Scientist: The target is a YgjP-like metallopeptidase domain-containing protein from unclassified Candidatus Peregrinibacteria, and the binder is a nanobody.

Target sequence: MSFFSLQTETPTFTLKVSSRARRLRLIVKETGEVIVTCPRWISRRRATQFVVQHESWIAVQQEKARRREGPRYSLSGGSLEEYQENKERARTIVTGLIAEFNAHYTFSYGTVRIKNTSSRWGSCSAKGNLNFNYRIAFLPRHLAEYIVVHELCHLKELNHSKRFWECVAETIPHYDLCRAELRK

Starting design: QVQLQESGGGLVQAGGSLRLSCAASGRAYRIGTMGWFRQAPGKEREFVAAILWSGGRTKYVDSVKGRFTISRDNSKNTVYLEMNSLKPEDTAVYYCGADKYISDTFDEEDDYGYWGQGTQVTVSS

The predicted pose of the binder on its target:
């Protein structure tokens, strides 16, 4: 058995050749992007060998970047510019998910609005109007699904009773995991 | 965004030992390199020892090899410098440096983007 089957390719990286650089340097950015800065006299082959030498560390840093983005779903700090740039994408995502899941529930609802709030991912009014934070567009699909189903189920059950959660579980049986993942 | 705090300095007799610590806080989870530099009065800051997070490679200035040992605790984002057989010429302010990069060489001041405030080590003869 060989552990080499876990690593079939050199990690993807951006090579930057710099006249100021005196040594080979590697960073993994918060996005997971790997950048190698290289003096003019260091070949691409040597830079690639350097990346391979550190591939396990690179993988760990890339996984930390993924986890940091995943567990850090935050409602605070949304700028007006970010909201305006992403509002319509969020509306498209939400309306698509509503259509998909409401094929099951067949609830009647009013308007769907995309909001820029700091307090909640969504809400449902007594009149059946659904509101969603634009930042839902940045969530993994399974969390966006949970939020949409959560608000749909408020059309039937206004409080978070046992009946409410049974309603959610009809399409999102592991809603507790989604709740935990969204907690700060 | 990264803050470094040294500790463990003090006064010690020649031949004695000290253990320096440097704890990284803030956005420290992405540090790739940490090291120790020292500055004696009237002199420029000089490299002492460093360690890479990838693979745990270490480097030492020749004058401290065999006497000083650098080590790390990944869970605390902390490096340690065990200093044994101390000599009066080891007297200096010791600075902890850190950087996000992994480099093929890491023994120069310009390799480090974050610095602590320093801790005084005084070795009496």
């Amino acid at each position: 058995m060989s552990f080499f089957s876990l690593q079939t390719e050199t990690p993807t990286f951006t090579l930057k050749v710099s006249s100021r650089a005196r040594r080979l340097r590697l960073i993994v950015k918060e996005t997971g992007e790997v950048i190698v800065t290289c003096p003019r006299w260091i070949s691409r082959r040597r830079a690639t060998q350097f990346v391979v030498q550190h591939e396990s560390w690179i993988a760990v840093q890339q996984e930390k970047a993924r986890r940091r983005e995943g567990p850090r779903y935050s409602l605070s700090g949304g700028s007006l510019e970010e909201y305006q740039e992403n509002k319509e994408r969020a509306r498209t995502i939400v309306t698509g998910l509503i259509a998909e899941f409401n094929a099951h529930y067949t609830f009647s609802y009013g308007t769907v609005r995309i909001k820029n709030t700091s307090s909640r991912w969504g809400s449902c009014s007594a009149k059946g109007n659904l509101n969603f934070n634009y930042r839902i567009a940045f969530l993994p699909r399974h969390l966006a699904e949970y939020i949409v189903v959560h608000e749909l189920c408020h059309l039937k059950e206004l409080n978070h009773s046992k009946r409410f959660w049974e309603c959610v579980a009809e399409t999102i049986p592991h809603y507790d995991l989604c709740r935990a993942e969204l907690r700060k | 965004q990264v803050q470094l705090q040294e500790s463990g300095g003090g006064l010690v007799q020649a031949g004695g030992s000290l253990r320096l610590s440097c704890a990284a806080s803030g956005r420290a989870y992405r540090i790739g390199t940490m090291g120790w530099f020292r500055q004696a009065p009237g002199k420029e800051r000089e490299f002492v020892a460093a360690i890479l997070w990838s693979g745990g490679r270490t480097k030492y200035v020749d004058s401290v090899k065999g006497r000083f040992t650098i080590s790390r605790d990944n869970s605390k984002n902390t490096v340690y410098l065990e200093m044994n057989s101390l000599k009066p010429e080891d007297t200096a302010v010791y600075y902890c440096g850190a950087d996000k990069y992994i480099s093929d060489t890491f023994d120069e001041e310009d390799d480090y983007g974050y610095w602590g405030q320093g801790t005084q080590v005084t070795v009496s003869s």

How does the design sit?

Colleague: Every structure and outcome here is inferred by computation, not measured. Numbering runs sequentially along each chain.

The binder's CDR3 lies along the target's strand, with I102 and D104 making backbone hydrogen bonds to target L26 and L24. Binder Y101 rests on target R25, L26 and I27, and I102 on the helix residues F50, H54 and W57. Acidic CDR3 residues pair with target R22, R23 and R25. From CDR2, S54 hydrogen-bonds to target H54, while CDR1 reaches target E30 and R68.

Each trial makes substitutions in the template, the best binder so far.

Scientist: Do S to R at position 54 and D to E at position 104 weaken or strengthen the grip?

Colleague: They weaken the predicted grip greatly. The variant has no reliable pose, so its contacts are unknown. Binder S54 sits against target H54 and W57, where arginine may be too bulky, but this pair cannot separate the two effects.

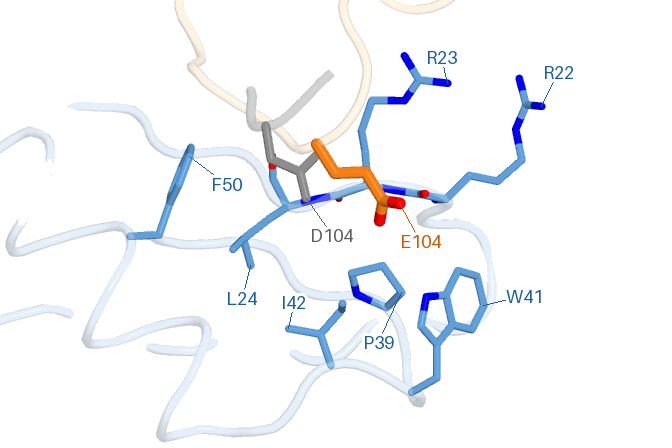
D to E at position 104, with the variant laid onto the earlier pose near target R23, L24 and F50; the old side chain is gray, the new one orange and the target blue. Only one of the repeated predictions is pictured each time, with dashes for its possible hydrogen bonds; the text follows the consensus of the predictions, so the two can differ.

Scientist: Is the variant with S to W at position 103 and E to S at position 108 predicted to bind more strongly?

Colleague: No, more weakly. In CDR3, W103 adds target R25 to the serine's contact with R23, but S108 gives up the salt bridges to target R22 and R23. Binder Y29 and Y101 also lose contact with target R68 and L26, respectively. Either substitution could be responsible.

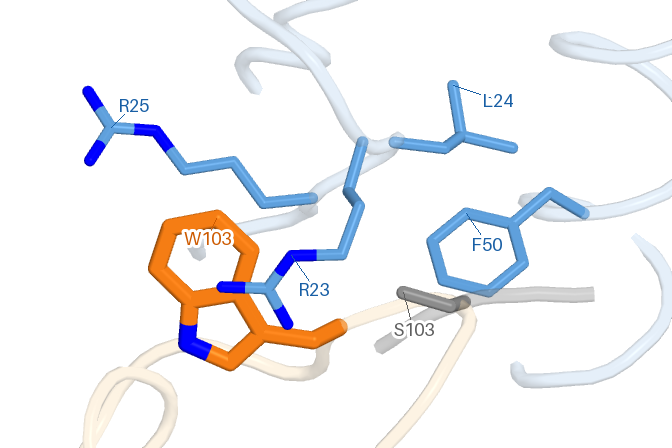
S to W at position 103, beside target R23, L24 and R25.

Scientist: Is the binder improved by R to Q at position 27 and S to N at position 54?

Colleague: It appears not; predicted binding worsens, and the pose is uncertain. Glutamine cannot keep binder R27's salt bridge to target E30, and asparagine may fit the serine's place poorly. Both variants at binder position 54 fare badly, though neither isolates it.

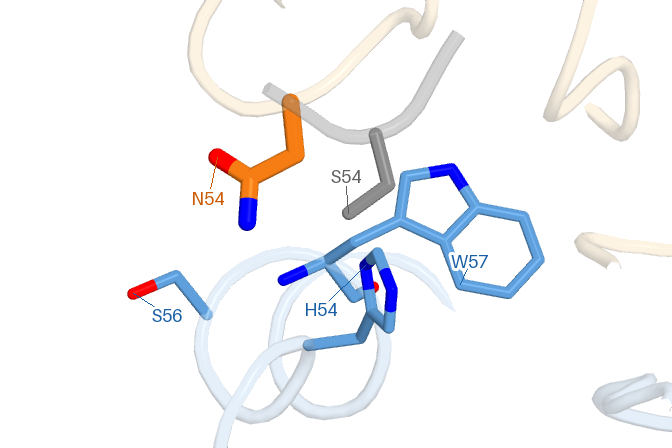
S to N at position 54, near target H54 and W57.

Scientist: Gain, loss or no change from Y to L at position 29?

Colleague: Essentially no predicted change. This CDR1 tyrosine leans on target R68, whereas leucine finds no lasting partner, and binder R30 stops packing against target E30. Those contacts seem to contribute little.

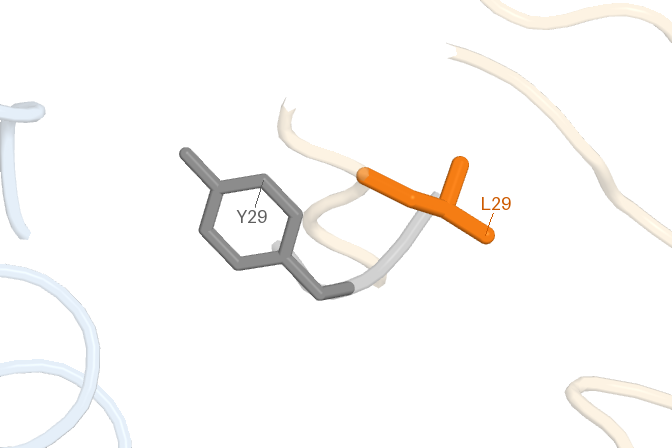
Y to L at position 29, with the old binder laid onto the new pose and no target residue close enough to draw.

Scientist: What verdict would you give R to Y at position 30?

Colleague: Neutral; predicted binding is flat. Tyrosine still lies against target E30 but forms no salt bridge. Binder Y29 gains a backbone hydrogen bond to target Q61, and binder W53 settles against W57. Either these compensate or the bridge matters little.

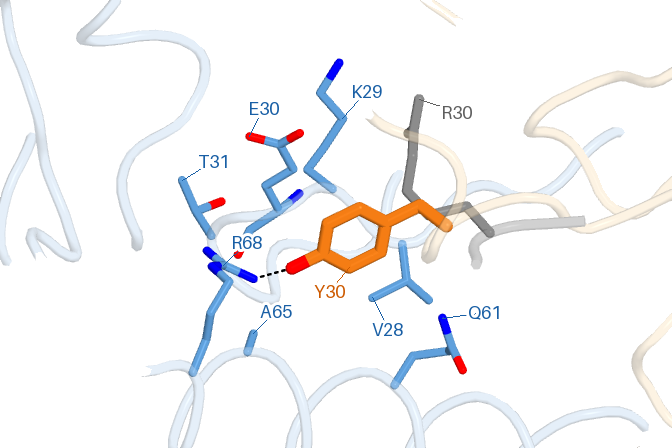
R to Y at position 30, near target E30, Q61 and R68.

Scientist: Does W to F at position 53 weaken or strengthen the grip?

Colleague: It strengthens the predicted grip, so F53 enters the template. Both rings only graze target W57 from CDR2, and binder K100 loses its contact with target I27. The contacts do not explain the gain.

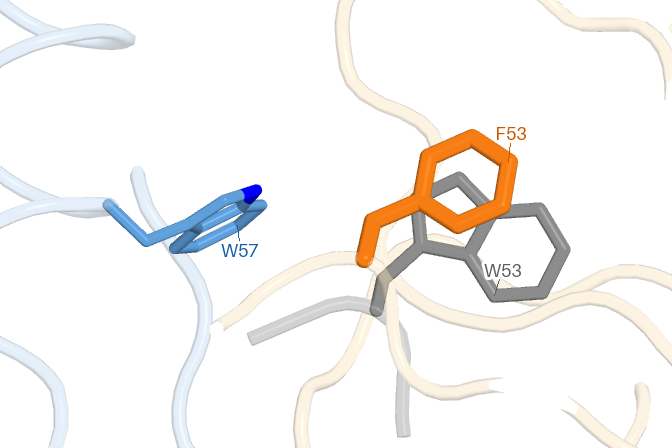
W to F at position 53, beside target W57.

Scientist: Is the variant with D to E at position 104 alone predicted to bind more strongly?

Colleague: Yes, and E104 is kept. It retains the backbone pairing with target L24 and the packing on L24 and F50, while trading a further hydrogen bond to L24 for a salt bridge with target R46. The extra methylene probably lets the carboxylate reach that arginine. This points to binder R54 as the problem in the first trial, although the template now differs.

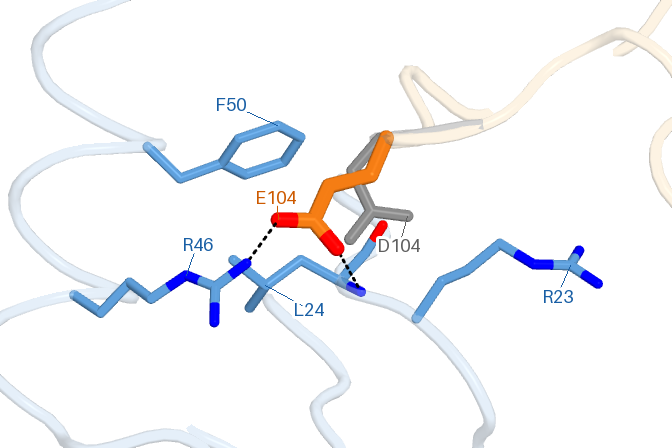
D to E at position 104, with the old binder laid onto the new pose near target L24, R46 and F50.

Scientist: Is the binder improved by G to L at position 32?

Colleague: It appears not; predicted binding worsens sharply. This CDR1 glycine just brushes target W57, and the leucine variant has no dependable pose. There may be no room for the side chain, or the loop may need glycine's flexibility.

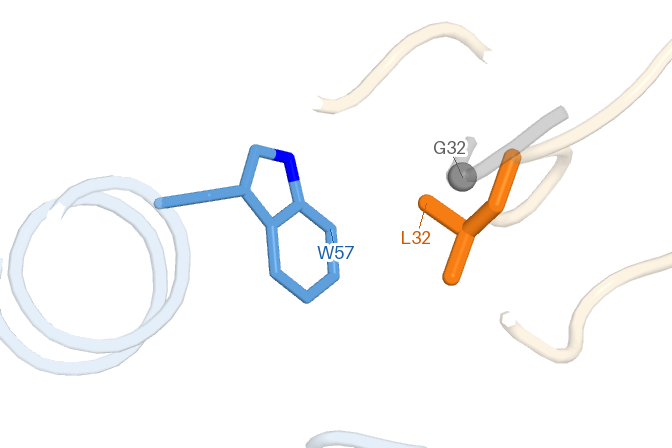
G to L at position 32, beside target W57.

Scientist: Gain, loss or no change from R to G at position 30 with E to K at position 108?

Colleague: A predicted gain, and both join the template. Binder G30 gives up the bridge to target E30 and only skims W57 and Q61. Binder K108 has no stable contact, so the bridges to target R22 and R23 go too, while K100 regains target I27. Those bridges are evidently dispensable here, but the contacts show neither why the pair helps nor which substitution matters.

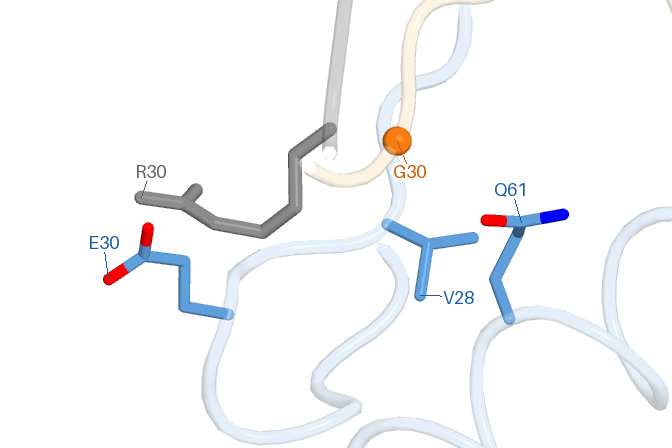
R to G at position 30, near target V28, E30 and Q61.

Scientist: What verdict would you give I to L at position 102?

Colleague: Unfavourable; predicted binding goes down. Leucine keeps the backbone bond to target L26 and the packing on L26, H54 and W57, but loses F50. Isoleucine's branching seems to fit better between the target's strand and helix.

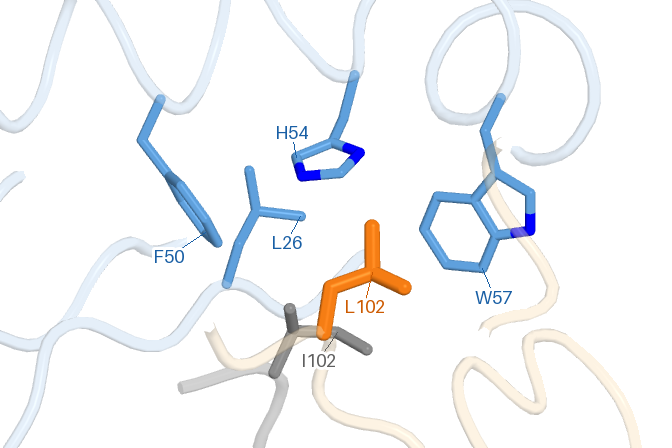
I to L at position 102, among target L26, F50, H54 and W57.

Scientist: Does Y to R at position 101 weaken or strengthen the grip?

Colleague: It weakens the predicted grip considerably. Arginine covers the same target residues, R25, L26 and I27, but puts a positive charge beside R25, and binder D99 loses its bridge to R25. Repulsion is the likely cause, and new bridges from binder D110 to target R22 and R23 do not make up for it.

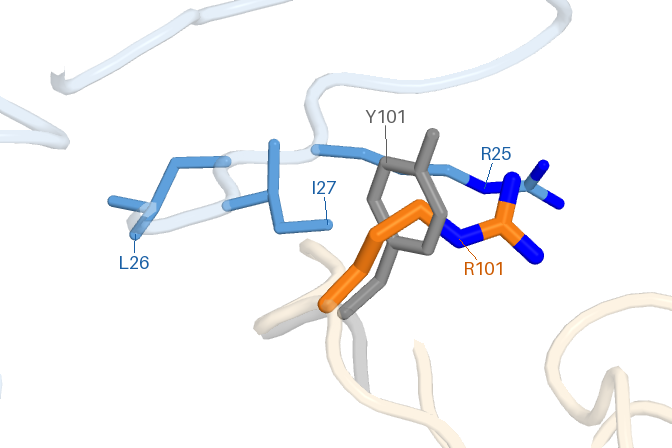
Y to R at position 101, against target R25, L26 and I27.

Scientist: Is the variant with S to Y at position 54 predicted to bind more strongly?

Colleague: No, far more weakly. Tyrosine touches target W57 but loses both the hydrogen bond and the packing with target H54. With the arginine and asparagine variants, this suggests the spot needs serine's small size and well-placed hydroxyl.

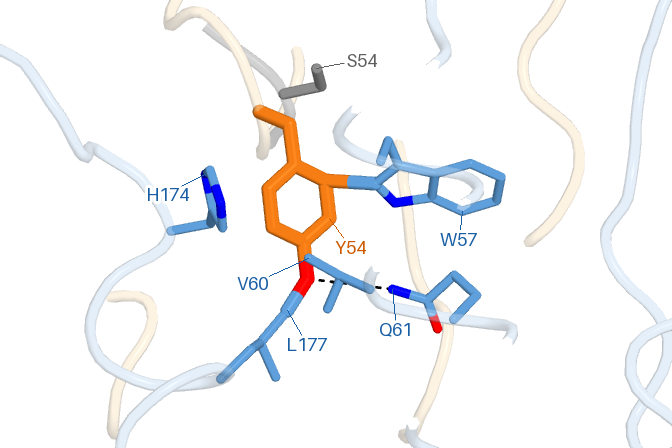
S to Y at position 54, with the old binder laid onto the new pose near target W57, V60 and Q61.

Scientist: Is the binder improved by Y to A at position 101 and S to Y at position 103?

Colleague: It appears not; the prediction hardly changes, so the template stands. Binder A101 keeps only target R25, losing L26 and I27. Binder Y103 replaces the serine's hydrogen bond to target R23 with one to R25 and lies against both arginines. The new ring may compensate for the missing one.

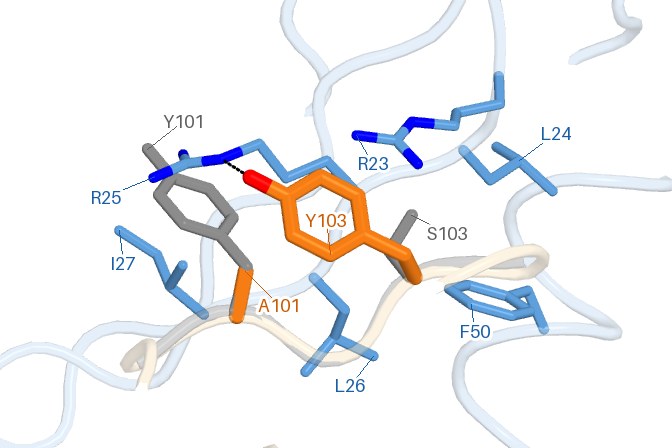
S to Y at position 103 and Y to A at position 101, along target R23 to I27.

Scientist: Gain, loss or no change from I to F at position 102?

Colleague: A large predicted loss. Phenylalanine keeps all of isoleucine's partners, but binder E104 loses its backbone bond and packing with target L24, and Y101 loses target L26. The larger ring probably pushes CDR3 out of alignment with the strand.

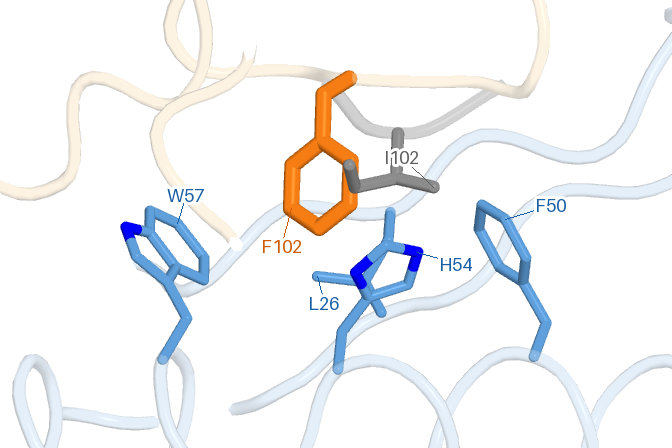
I to F at position 102, among target L26, F50, H54 and W57.

Scientist: What verdict would you give K to D at position 100 with E to D at position 104?

Colleague: Unfavourable; predicted binding goes down. Binder D100 still touches target I27, while D104 holds target L24 but loses R46 and F50. That agrees with the earlier preference for glutamate, though D100 may contribute.

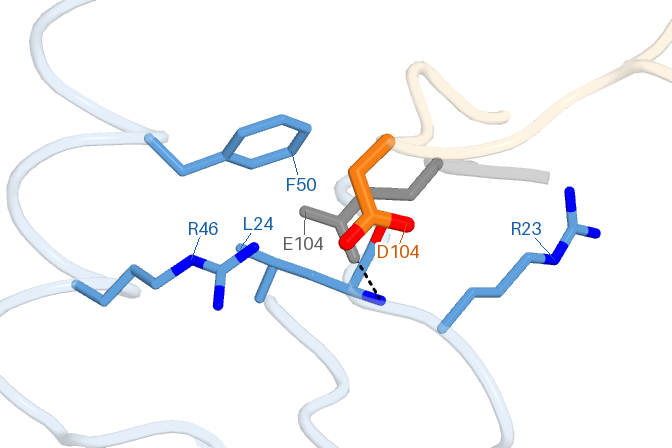
E to D at position 104, near target L24, R46 and F50.

Scientist: Do G to N at position 55 and D to S at position 99 weaken or strengthen the grip?

Colleague: They strengthen the predicted grip, and both are carried forward. In CDR2, N55 lightly touches target Q53 and H54, where glycine has no regular contact. In CDR3, S99 gives up the salt bridge to target R25, and Y101 slips off target L26. These contacts offer no clear explanation, and neither substitution can take the credit alone.

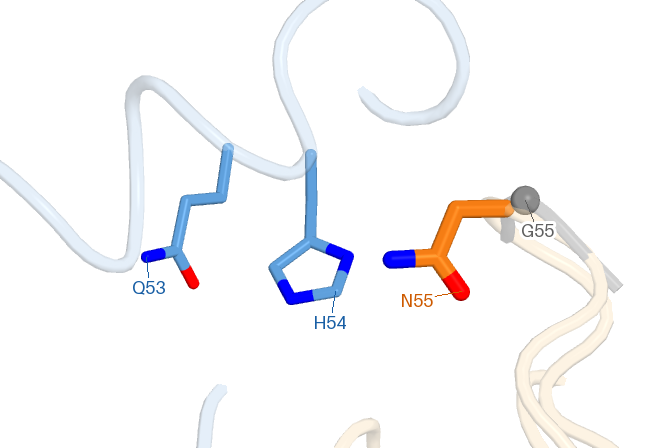
G to N at position 55, near target Q53 and H54.

Scientist: Is the variant with Y to K at position 29 and D to I at position 111 predicted to bind more strongly?

Colleague: No, much more weakly. Binder K29 loses the tyrosine's contacts with target E30 and R68. Binder I111 merely grazes target R25, and both D111's salt bridge and S103's hydrogen bond to target R23 disappear. Since leucine is tolerated at binder position 29, losing the hold on R23 is a plausible cause, but lysine near target R68 could also be unfavourable.

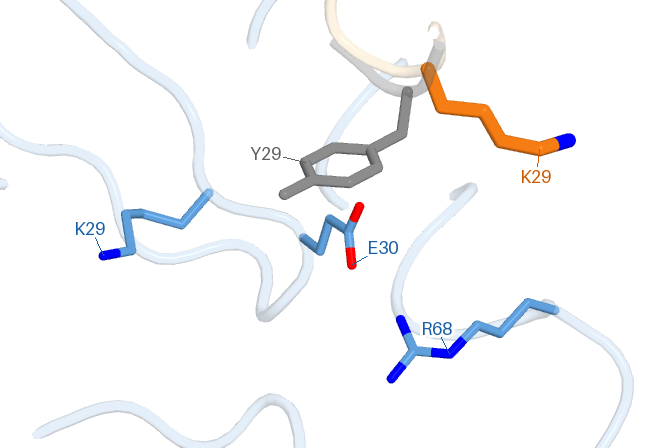
Y to K at position 29, near target K29, E30 and R68.

Scientist: Which design comes out best overall?

Colleague: The template carrying G30, F53, N55, S99, E104 and K108. It is predicted to bind far better than the start, with a confidently modelled interface.

Final design: QVQLQESGGGLVQAGGSLRLSCAASGRAYGIGTMGWFRQAPGKEREFVAAILFSNGRTKYVDSVKGRFTISRDNSKNTVYLEMNSLKPEDTAVYYCGASKYISETFDKEDDYGYWGQGTQVTVSS

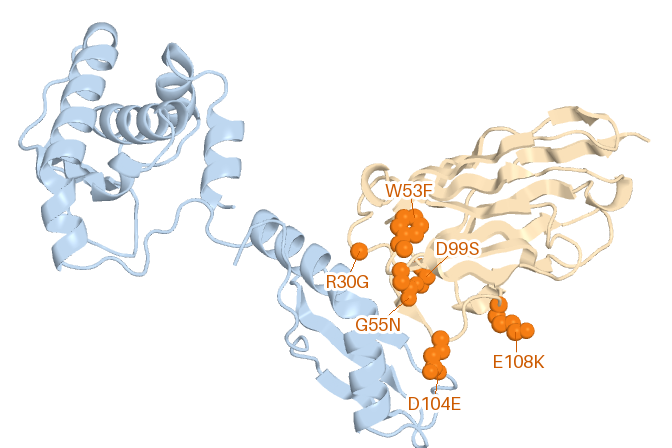
The final complex, with the target pale blue, the binder pale orange and the side chains that differ from the start as orange spheres.

Scientist: What does this target want from a binder?

Colleague: The predictions favour a CDR3 whose backbone pairs with target L24 and L26. They prefer isoleucine at binder position 102, fitted against target F50, H54 and W57, and glutamate at 104, long enough to reach target R46. Binder position 54 does best as serine, bonded to target H54, with phenylalanine at 53 and glycine at 32. Binder Y101 suits target R25 and I27, though alanine is tolerated alongside Y103. Binder D111, paired with target R23, looks worth keeping, on less direct evidence.

The predictions argue against larger side chains at binder positions 32 and 54, leucine or phenylalanine at 102, and a positive charge at 101. They also discourage simply collecting salt bridges, since the best design does without those from binder positions 30, 99 and 108.